An antibody against a riboflavin biosynthesis reductase

The surface this antibody covers takes in the first few residues of the target chain, neighbouring strands, two helices and the loops beside them. It mixes hydrophobic side chains with acidic and basic ones. The target is a reductase of riboflavin biosynthesis from Halalkalibacterium halodurans, possibly just one domain of it.

Target sequence: MLFPYKSAQRKIAMGLISFMPKEKEIKKLQKTIDLYEKETEWELFLWKVEDDYVAVIGVCHLANGDAELHHLGVNPSFRQEGLGKRLIEEVKRRLEGRLLPTKETRAFFDVCQDD

Starting antibody Fv: VH: QVQLVQSGAEVKKPGSSVKVSCKASGGTLSNYYVSWVRQAPGQGLEWMGGIDVEYGETNYAQKFQGRVTITADESTSTAYMELSSLRSEDTAVYYCARMNWLRFSAGMQVWGQGTTVTVSS VL: QSVLTQPPSVSEAPRQRVTISCSGSSSNMENASINWYQQLPGKAPKLLIYYNSRRASGVSDRFSGSKSGTSASLAISGLQSEDEADYYCAAADKNLGTWVFGGGTQLTVL

Co-folded model of the target and the binder:
């Protein structure tokens, strides 16, 4: 199930974001999570299985109602279950506008567009 | 275009309960939060609580904790607010409002017409 | 006992500019996303500004919002008689999933 990020999950959210290639350094991770905590247009969501958070998806809402996909991180142990595609689909289902890729998420996004 | 249509005005005695309904027409509540906001005569807006319609998770303002129950029926696109142990100071117009699930902080974008609840002996 | 403080009333002449303030403690404002709502007499509130400064769809660019520190402001330029209404700020706490409203400001266009 998809849940809005809360600051109590800061460490686990940073760990999930760190599965992205450009989010390996701690100072980058801190800036990234601070962005989601401080900037109102930036929203982060976690995917929970039983009692574990196993994936994260982050978007930036645009003024026209579209959103940009900025972060998508999936615990390696769950990648073969199609969670990345599921997260994208759940966000798309709930958007009034379009979900757009960014440079960092293009590859994931394009794989999910074959539906 | 989505509209939120609320149940009609009610007159209640102190100590009783009231349950106000809020139905989406021309749209859905499934991917939304619904908030309840009241306004006493000549007073300002007061947030009471809200519900994540799909998951049923609720948050209440501390002032109303223990007296307010917010529910939703996803299949009928209807949210409900029940306020118990009514007092004269609960006389107010009660509004429902729909909020985008993905953009909690974007606020209450669609409002119901309001339901007047009068509590008098 | 509003957590957010607004002046009870403001007035200004037609075609002029007015600013409505909204302030609170640093703990209530520093992490908050501020909305502004307009309530015309006898009507439900209408969202004007969200995310501190973003205009809602269909809202005139005469309305603008800003936030700095523990204070937020709604500015209305080119005042018209139709702008006479009550104006409320509201703060979101997305971490708690809660909202608070300011006490409201009655705008009169003289």
């Amino acid at each position: 199930m998809l849940f809005p990020y809360k600051s109590a999950q800061r460490k686990i959210a940073m760990g999930l974001i760190s599965f992205m290639p450009k989010e390996k350094e701690i100072k980058k991770l801190q800036k990234t999570i601070d962005l989601y905590e401080k900037e109102t247009e930036w929203e982060l969501f976690l995917w929970k299985v039983e009692d574990d958070y196993v994936a994260v998806i982050g978007v930036c809402h645009l003024a026209n109602g579209d959103a940009e996909l900025h972060h998508l991180g999936v615990n390696p142990s769950f990648r073969q279950e199609g969670l990345g595609k599921r997260l994208i689909e759940e966000v798309k289902r709930r958007l009034e506008g379009r979900l757009l890729p960014t440079k960092e998420t293009r590859a994931f996004f394009d794989v999910c567009q074959d539906d | 275009q989505v509209q939120l249509v609320q149940s009609g005005a009610e007159v209640k005695k102190p100590g009783s309960s009231v349950k106000v309904s809020c139905k989406a027409s021309g749209g859905t509540l499934s991917n939304y939060y619904v908030s309840w906001v009241r306004q006493a005569p000549g007073q300002g807006l007061e947030w009471m609580g809200g519900i994540d319609v799909e998951y049923g998770e609720t948050n209440y303002a501390q002032k109303f904790q223990g007296r307010v129950t917010i529910t939703a029926d996803e299949s009928t696109s209807t949210a409900y607010m029940e306020l118990s142990s009514l007092r004269s100071e609960d006389t107010a117009v009660y509004y429902c409002a729909r909020m985008n699930w993905l953009r909690f902080s974007a606020g209450m974008q669609v409002w119901g017409q309001g339901t007047t609840v009068t509590v008098s002996s | 006992q509003s957590v957010l403080t607004q002046p009870p009333s403001v007035s200004e002449a037609p075609r002029q500019r007015v600013t409505i303030s909204c302030s609170g403690s640093s703990s209530n404002m520093e992490n908050a996303s501020i909305n502004w709502y307009q309530q015309l007499p006898g009507k439900a509130p209408k969202l004007l500004i969200y995310y501190n400064s973003r205009r809602a769809s269909g809202v005139s660019d005469r309305f603008s919002g800003s936030k700095s520190g523990t204070s937020a402001s709604l500015a209305i330029s080119g005042l018209q008689s139709e702008d006479e209404a009550d104006y409320y700020c509201a703060a979101a706490d997305k971490n708690l999933g809660t909202w608070v409203f300011g006490g409201g400001t009655q705008l009169t266009v003289l």

All structures and binding outcomes here come from computation, with nothing measured. Residues labelled heavy or light belong to the antibody, numbered sequentially along each chain. Each trial makes one swap in the reference, the best design so far, which at first is the starting antibody.

Which direction does predicted binding move with heavy L102→K? Sharply downward. This leucine in CDR-H3 rests against the target's F45, R94 and L95, and its backbone hydrogen bonds to the target's H61. With lysine, no reliable bound arrangement emerges, so its contacts cannot be described. A charged amine probably sits badly in such a hydrophobic spot.

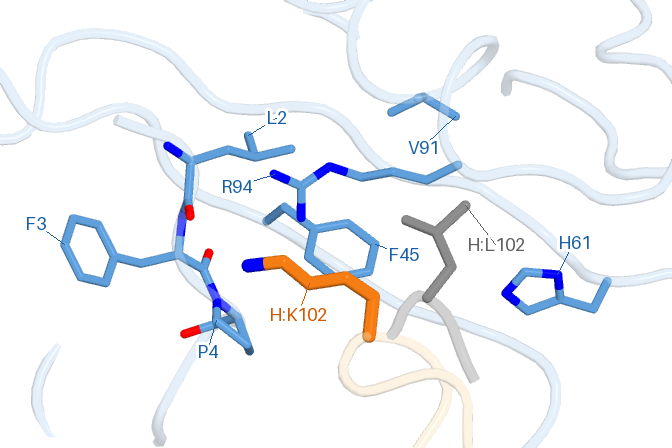
Heavy L102→K, laid onto the earlier design's pose near target F45, H61 and R94, with the old side chain gray, the new one orange and target residues blue. Dashes in these pictures mark polar contacts in a single prediction; the text counts only contacts that most of the models share.

Is heavy D52→E predicted to hurt binding? Yes, binding suffers. The aspartate in CDR-H2 has no lasting contact with the target, while the longer glutamate forms a salt bridge with the target's R94. Elsewhere, light K94 gains a hydrogen bond to the backbone of target E39, and heavy R103 loses its salt bridge to target E96. These exchanges do not clearly explain the decline, but they show that a new salt bridge need not help.

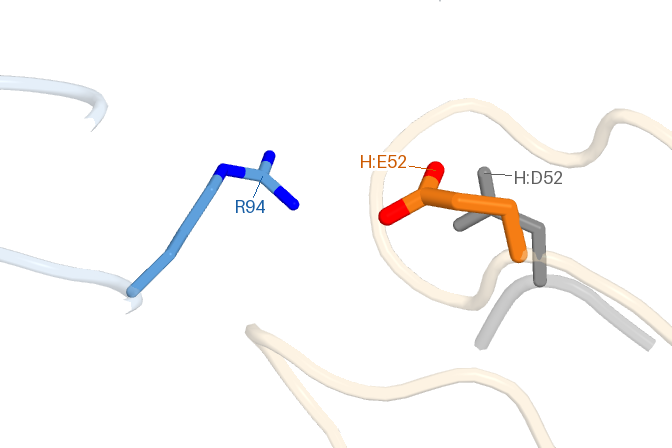
Heavy D52→E beside target R94.

Does heavy S105→D leave the target more firmly bound in the model? No, less firmly. The CDR-H3 serine makes no consistent contact, but aspartate puts a negative charge close to the target's E43, and repulsion is the likely cost. The salt bridge from heavy R103 to target E96 also goes, as do light-chain contacts with target Y36 and E41.

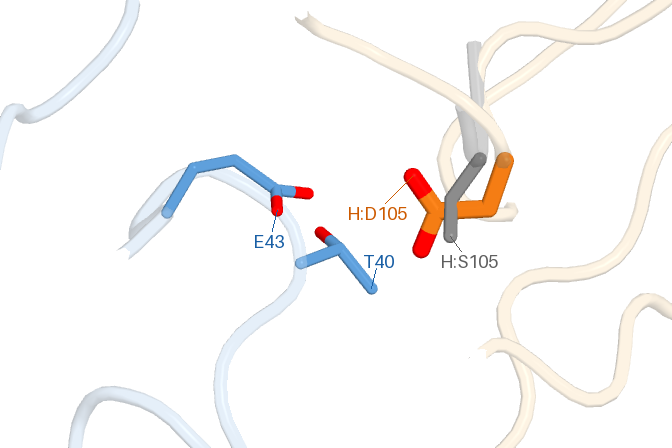
Heavy S105→D near target T40 and E43.

Relative to the reference, would heavy L102→A be expected to raise or lower binding? Lower it, and by a lot. Again the model cannot place the antibody with confidence. Alanine brings no charge, but it is too short to fill the leucine's place against the target's F45, R94 and L95. Together with the lysine result, this suggests the site needs both bulk and hydrophobic character.

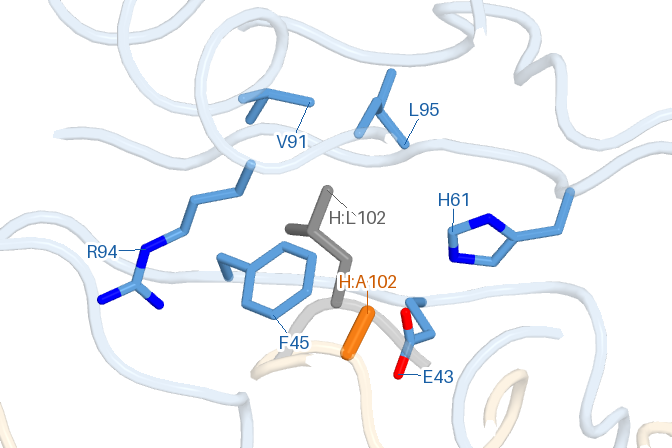
Heavy L102→A among target F45, H61, R94 and L95.

Does predicted binding survive heavy Y33→L intact? Yes, it stays about the same. The CDR-H1 tyrosine only grazes the target's P4, and leucine makes no regular contact, so there seems little to lose. Contacts shift elsewhere, with the light chain gaining some at target E37 and E39 and losing others at K6 and E41. Heavy R103 loses its salt bridge to target E96 here too, so that loss alone is a weak explanation for the earlier declines. The starting antibody remains the reference.

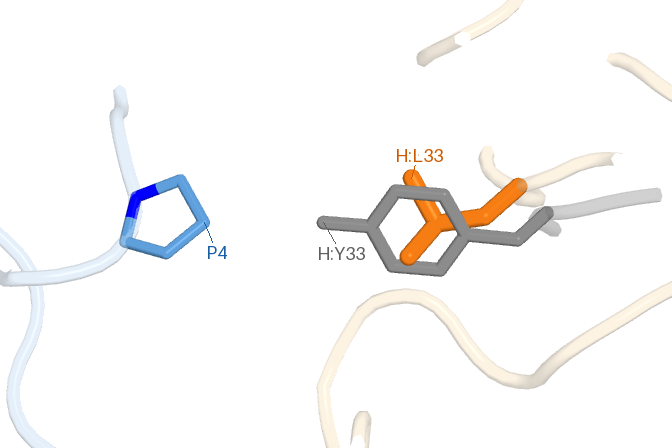
Heavy Y33→L beside target P4.

Does light N95→E compromise predicted binding? It doesn't; it strengthens it, and this design becomes the reference. In CDR-L3, glutamate keeps what asparagine had: a hydrogen bond from its own backbone to the target's K6, packing against K6, and hydrogen bonds to the side chain and backbone of target S7. Farther away, heavy Y32 gains a hydrogen bond to target E96, and heavy N100 gains one to the backbone of target R94. A negative charge may suit the neighbourhood of K6, but no salt bridge appears, and the unchanged local contacts leave the cause open.

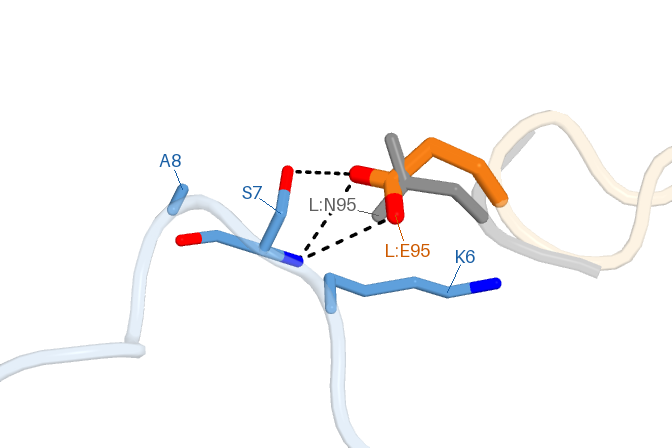
Light N95→E along target K6, S7 and A8.

Which way does heavy W101→Y move predicted binding? Downward. This CDR-H3 tryptophan spreads across the target's L2, F3, P4, F45 and R94. Tyrosine keeps P4 and R94 and hydrogen bonds to the L2 backbone, but no longer packs against L2, F3 or F45. Nearby, heavy D52 gains a salt bridge to target R94, while heavy Y55 trades its hydrogen bond to R94 for packing on target L2. The smaller ring probably covers too little of this hydrophobic patch.

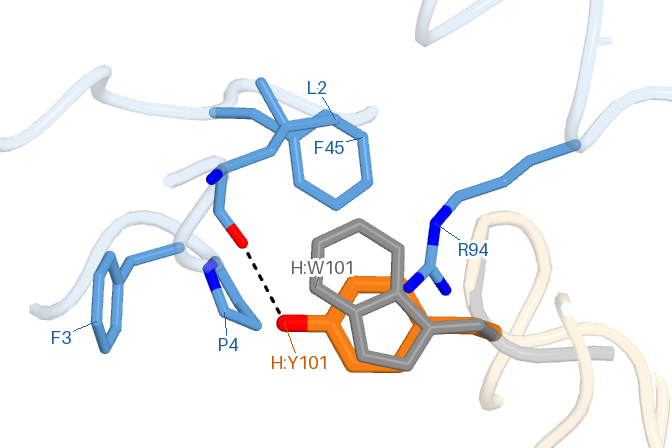
Heavy W101→Y against target L2, F3, P4, F45 and R94.

Should we expect light Y51→Q to hurt binding? Yes, severely. The CDR-L2 tyrosine lies against the target's T40 and E41. Glutamine still touches T40 and adds a hydrogen bond to its backbone, but loses E41. Three heavy-chain hydrogen bonds also disappear, including the one from the heavy L102 backbone to target H61. The broad, rigid ring may help seat the whole antibody in a way that a flexible amide cannot.

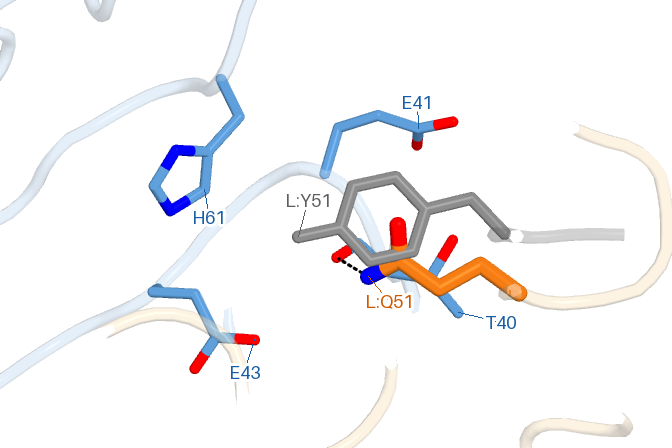
Light Y51→Q near target T40, E41, E43 and H61.

With heavy Y32→K, is the target predicted to be held more firmly than by the reference? No, far less firmly. The CDR-H1 tyrosine hydrogen bonds to the target's E96, whereas lysine hardly reaches it despite the opposite charge. Heavy N31 and Y55 lose their hydrogen bonds to target R93 and R94, with only some extra packing elsewhere in return. The ring may support this part of the interface, or a positive charge may be unwelcome near those arginines.

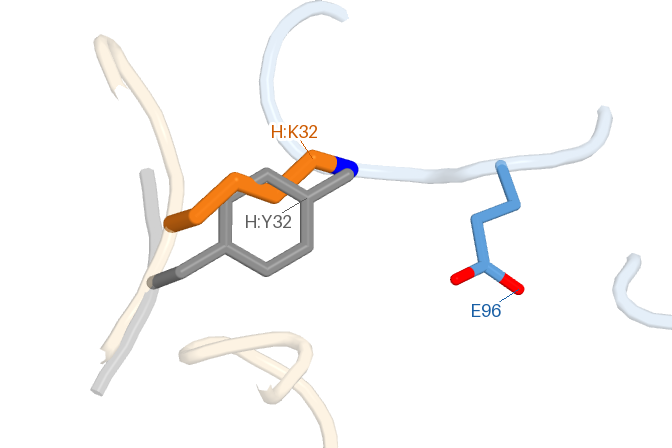
Heavy Y32→K beside target E96.

Would heavy N31→D be expected to raise or lower binding? Lower it, most likely. This CDR-H1 asparagine hydrogen bonds to both the side chain and the backbone of the target's R93, and lies against target R94. Aspartate keeps the packing and forms a salt bridge with R93, but the backbone bond is gone, as is the bond from heavy Y32 to target E96. An amide can donate a hydrogen bond and a carboxylate cannot, which may matter more here than the charge.

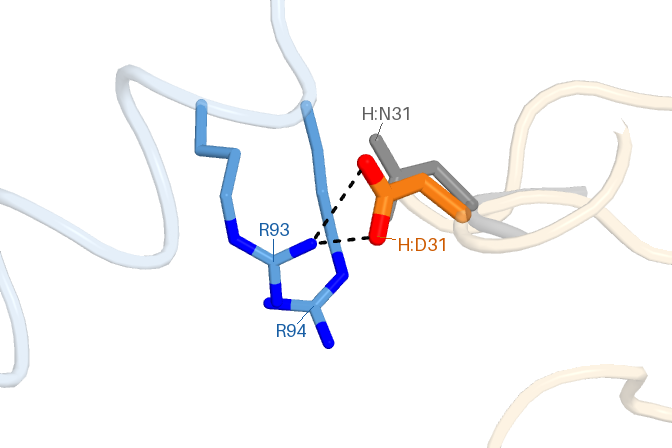
Heavy N31→D beside target R93 and R94.

Does modelled binding come through heavy E54→R intact? No, it weakens. The CDR-H2 glutamate forms salt bridges with the target's R93 and R94. Arginine finds a new partner in target E90 and packs against R93, but brings a positive charge up to both arginines. Several surrounding contacts rearrange, and heavy Y55 and N100 lose their hydrogen bonds to target R94. Replacing attraction with repulsion probably costs more than the new contacts return.

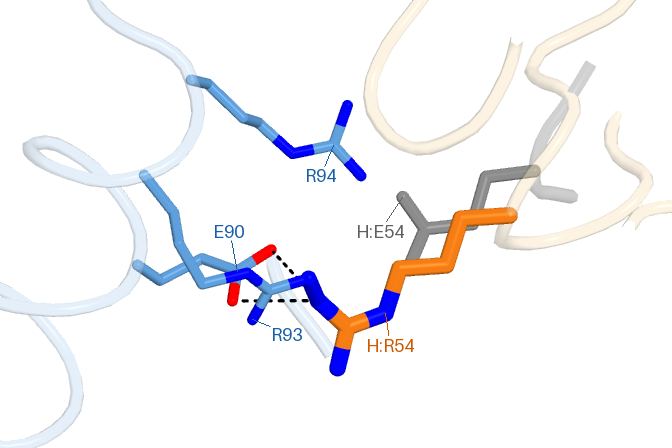
Heavy E54→R near target E90, R93 and R94.

Is predicted binding compromised by heavy N31→E? Yes, it is. Glutamate packs against the target's R93 and R94 and forms a salt bridge with R93, but like aspartate it lacks the asparagine's bond to the R93 backbone. Heavy Y55 and N100 also lose their hydrogen bonds to target R94. Since acids of both lengths fare worse, the neutral amide seems the better fit.

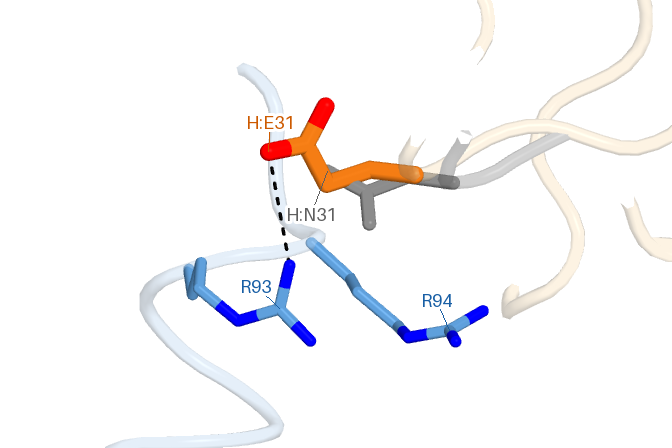
Heavy N31→E beside target R93 and R94.

Where does predicted binding go with light K94→V? Steeply downward. The CDR-L3 lysine forms a salt bridge with the target's E43. Valine keeps the hydrogen bond from its backbone to target K6, but has neither the length nor the charge to pair with E43. The hydrogen bonds from heavy Y32 and N100 vanish too. The lost salt bridge is the most direct explanation, and suggests that this lysine anchors the light chain.

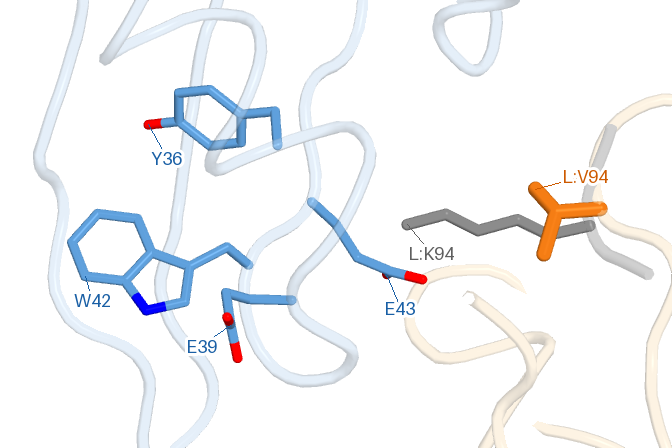
Light K94→V near target Y36, E39, W42 and E43.

Does heavy Y55→K hurt binding in the prediction? No, it actually helps, and this design becomes the reference. The CDR-H2 tyrosine touches the target's M1 and hydrogen bonds to target R94. Lysine gives up that bond, packs against both M1 and F3, and hydrogen bonds to the backbone of target L2. Its flexible carbon chain and terminal amine seem to fit the target's first strand better. The hydrogen bonds from heavy Y32 to target E96 and from heavy N100 to target R94 are lost as well, so neither appears essential.

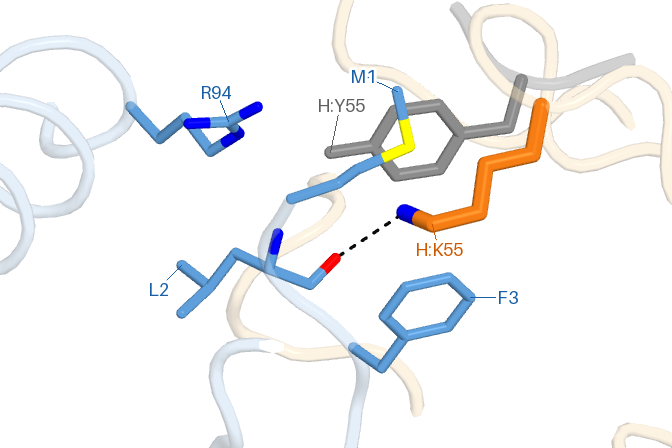
Heavy Y55→K near target M1, L2, F3 and R94.

Is the target expected to be bound more firmly after light N31→Q? No, about as firmly, and the reference stays. The CDR-L1 asparagine rests against the target's K38, while the longer glutamine only brushes it. That contact apparently contributes little.

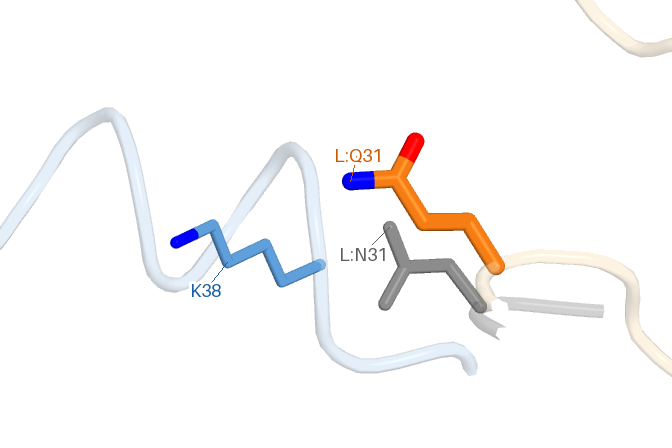
Light N31→Q beside target K38.

Would heavy R103→S raise or lower predicted binding? Neither; it leaves binding roughly unchanged and is not carried forward. In this reference, the CDR-H3 arginine no longer pairs with the target's E96 and simply packs against target H61. Serine touches H61 too, so the long, charged side chain seems dispensable.

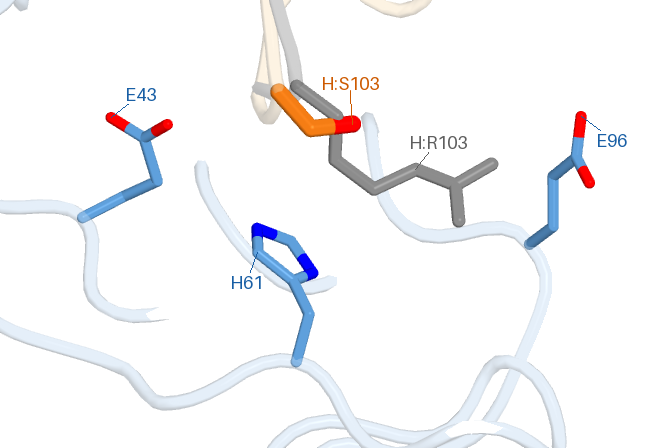
Heavy R103→S near target E43, H61 and E96.

The best design overall carries two swaps, light N95→E and heavy Y55→K. It is predicted to bind far better than the starting antibody, and its interface is modelled with confidence.

Final antibody Fv: VH: QVQLVQSGAEVKKPGSSVKVSCKASGGTLSNYYVSWVRQAPGQGLEWMGGIDVEKGETNYAQKFQGRVTITADESTSTAYMELSSLRSEDTAVYYCARMNWLRFSAGMQVWGQGTTVTVSS VL: QSVLTQPPSVSEAPRQRVTISCSGSSSNMENASINWYQQLPGKAPKLLIYYNSRRASGVSDRFSGSKSGTSASLAISGLQSEDEADYYCAAADKELGTWVFGGGTQLTVL

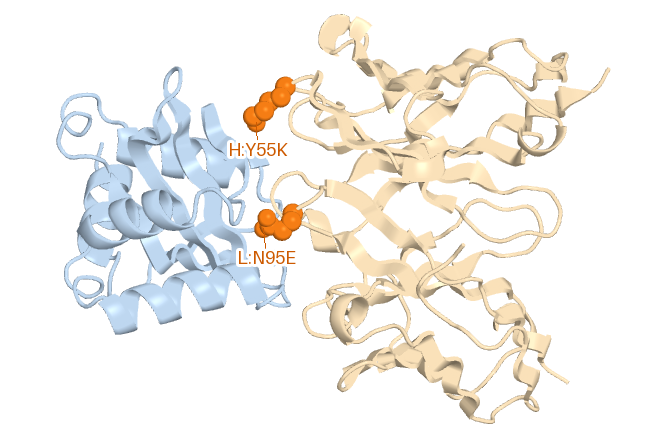
The whole final complex, with the target pale blue, the antibody pale orange and the side chains that differ from the start as orange spheres.

What, then, does this target want from a binder? The predictions favor a hydrophobic centre, with a broad aromatic ring at heavy W101 and a bulky nonpolar side chain at heavy L102, covering the target's L2, F3, P4, F45 and L95. They also favor keeping the tyrosines at light 51, against target T40 and E41, and at heavy 32, near target E96.

Around that centre, they favor lysine at light 94 for target E43, glutamate at heavy 54 for target R94, and neutral asparagine at heavy 31 for target R93. Lysine at heavy 55 suits the target's first strand, and glutamate at light 95 suits the K6 and S7 loop. Heavy 33, heavy 103 and light 31 each tolerate the one swap tried.

The predictions argue against shrinking the central side chains, putting a charge at heavy 102, placing an acid beside target E43, or turning an arginine toward target R93 and R94. They also caution against counting on extra salt bridges: acids at heavy 31 and a longer acid at heavy 52 each form one, and each lowers predicted binding.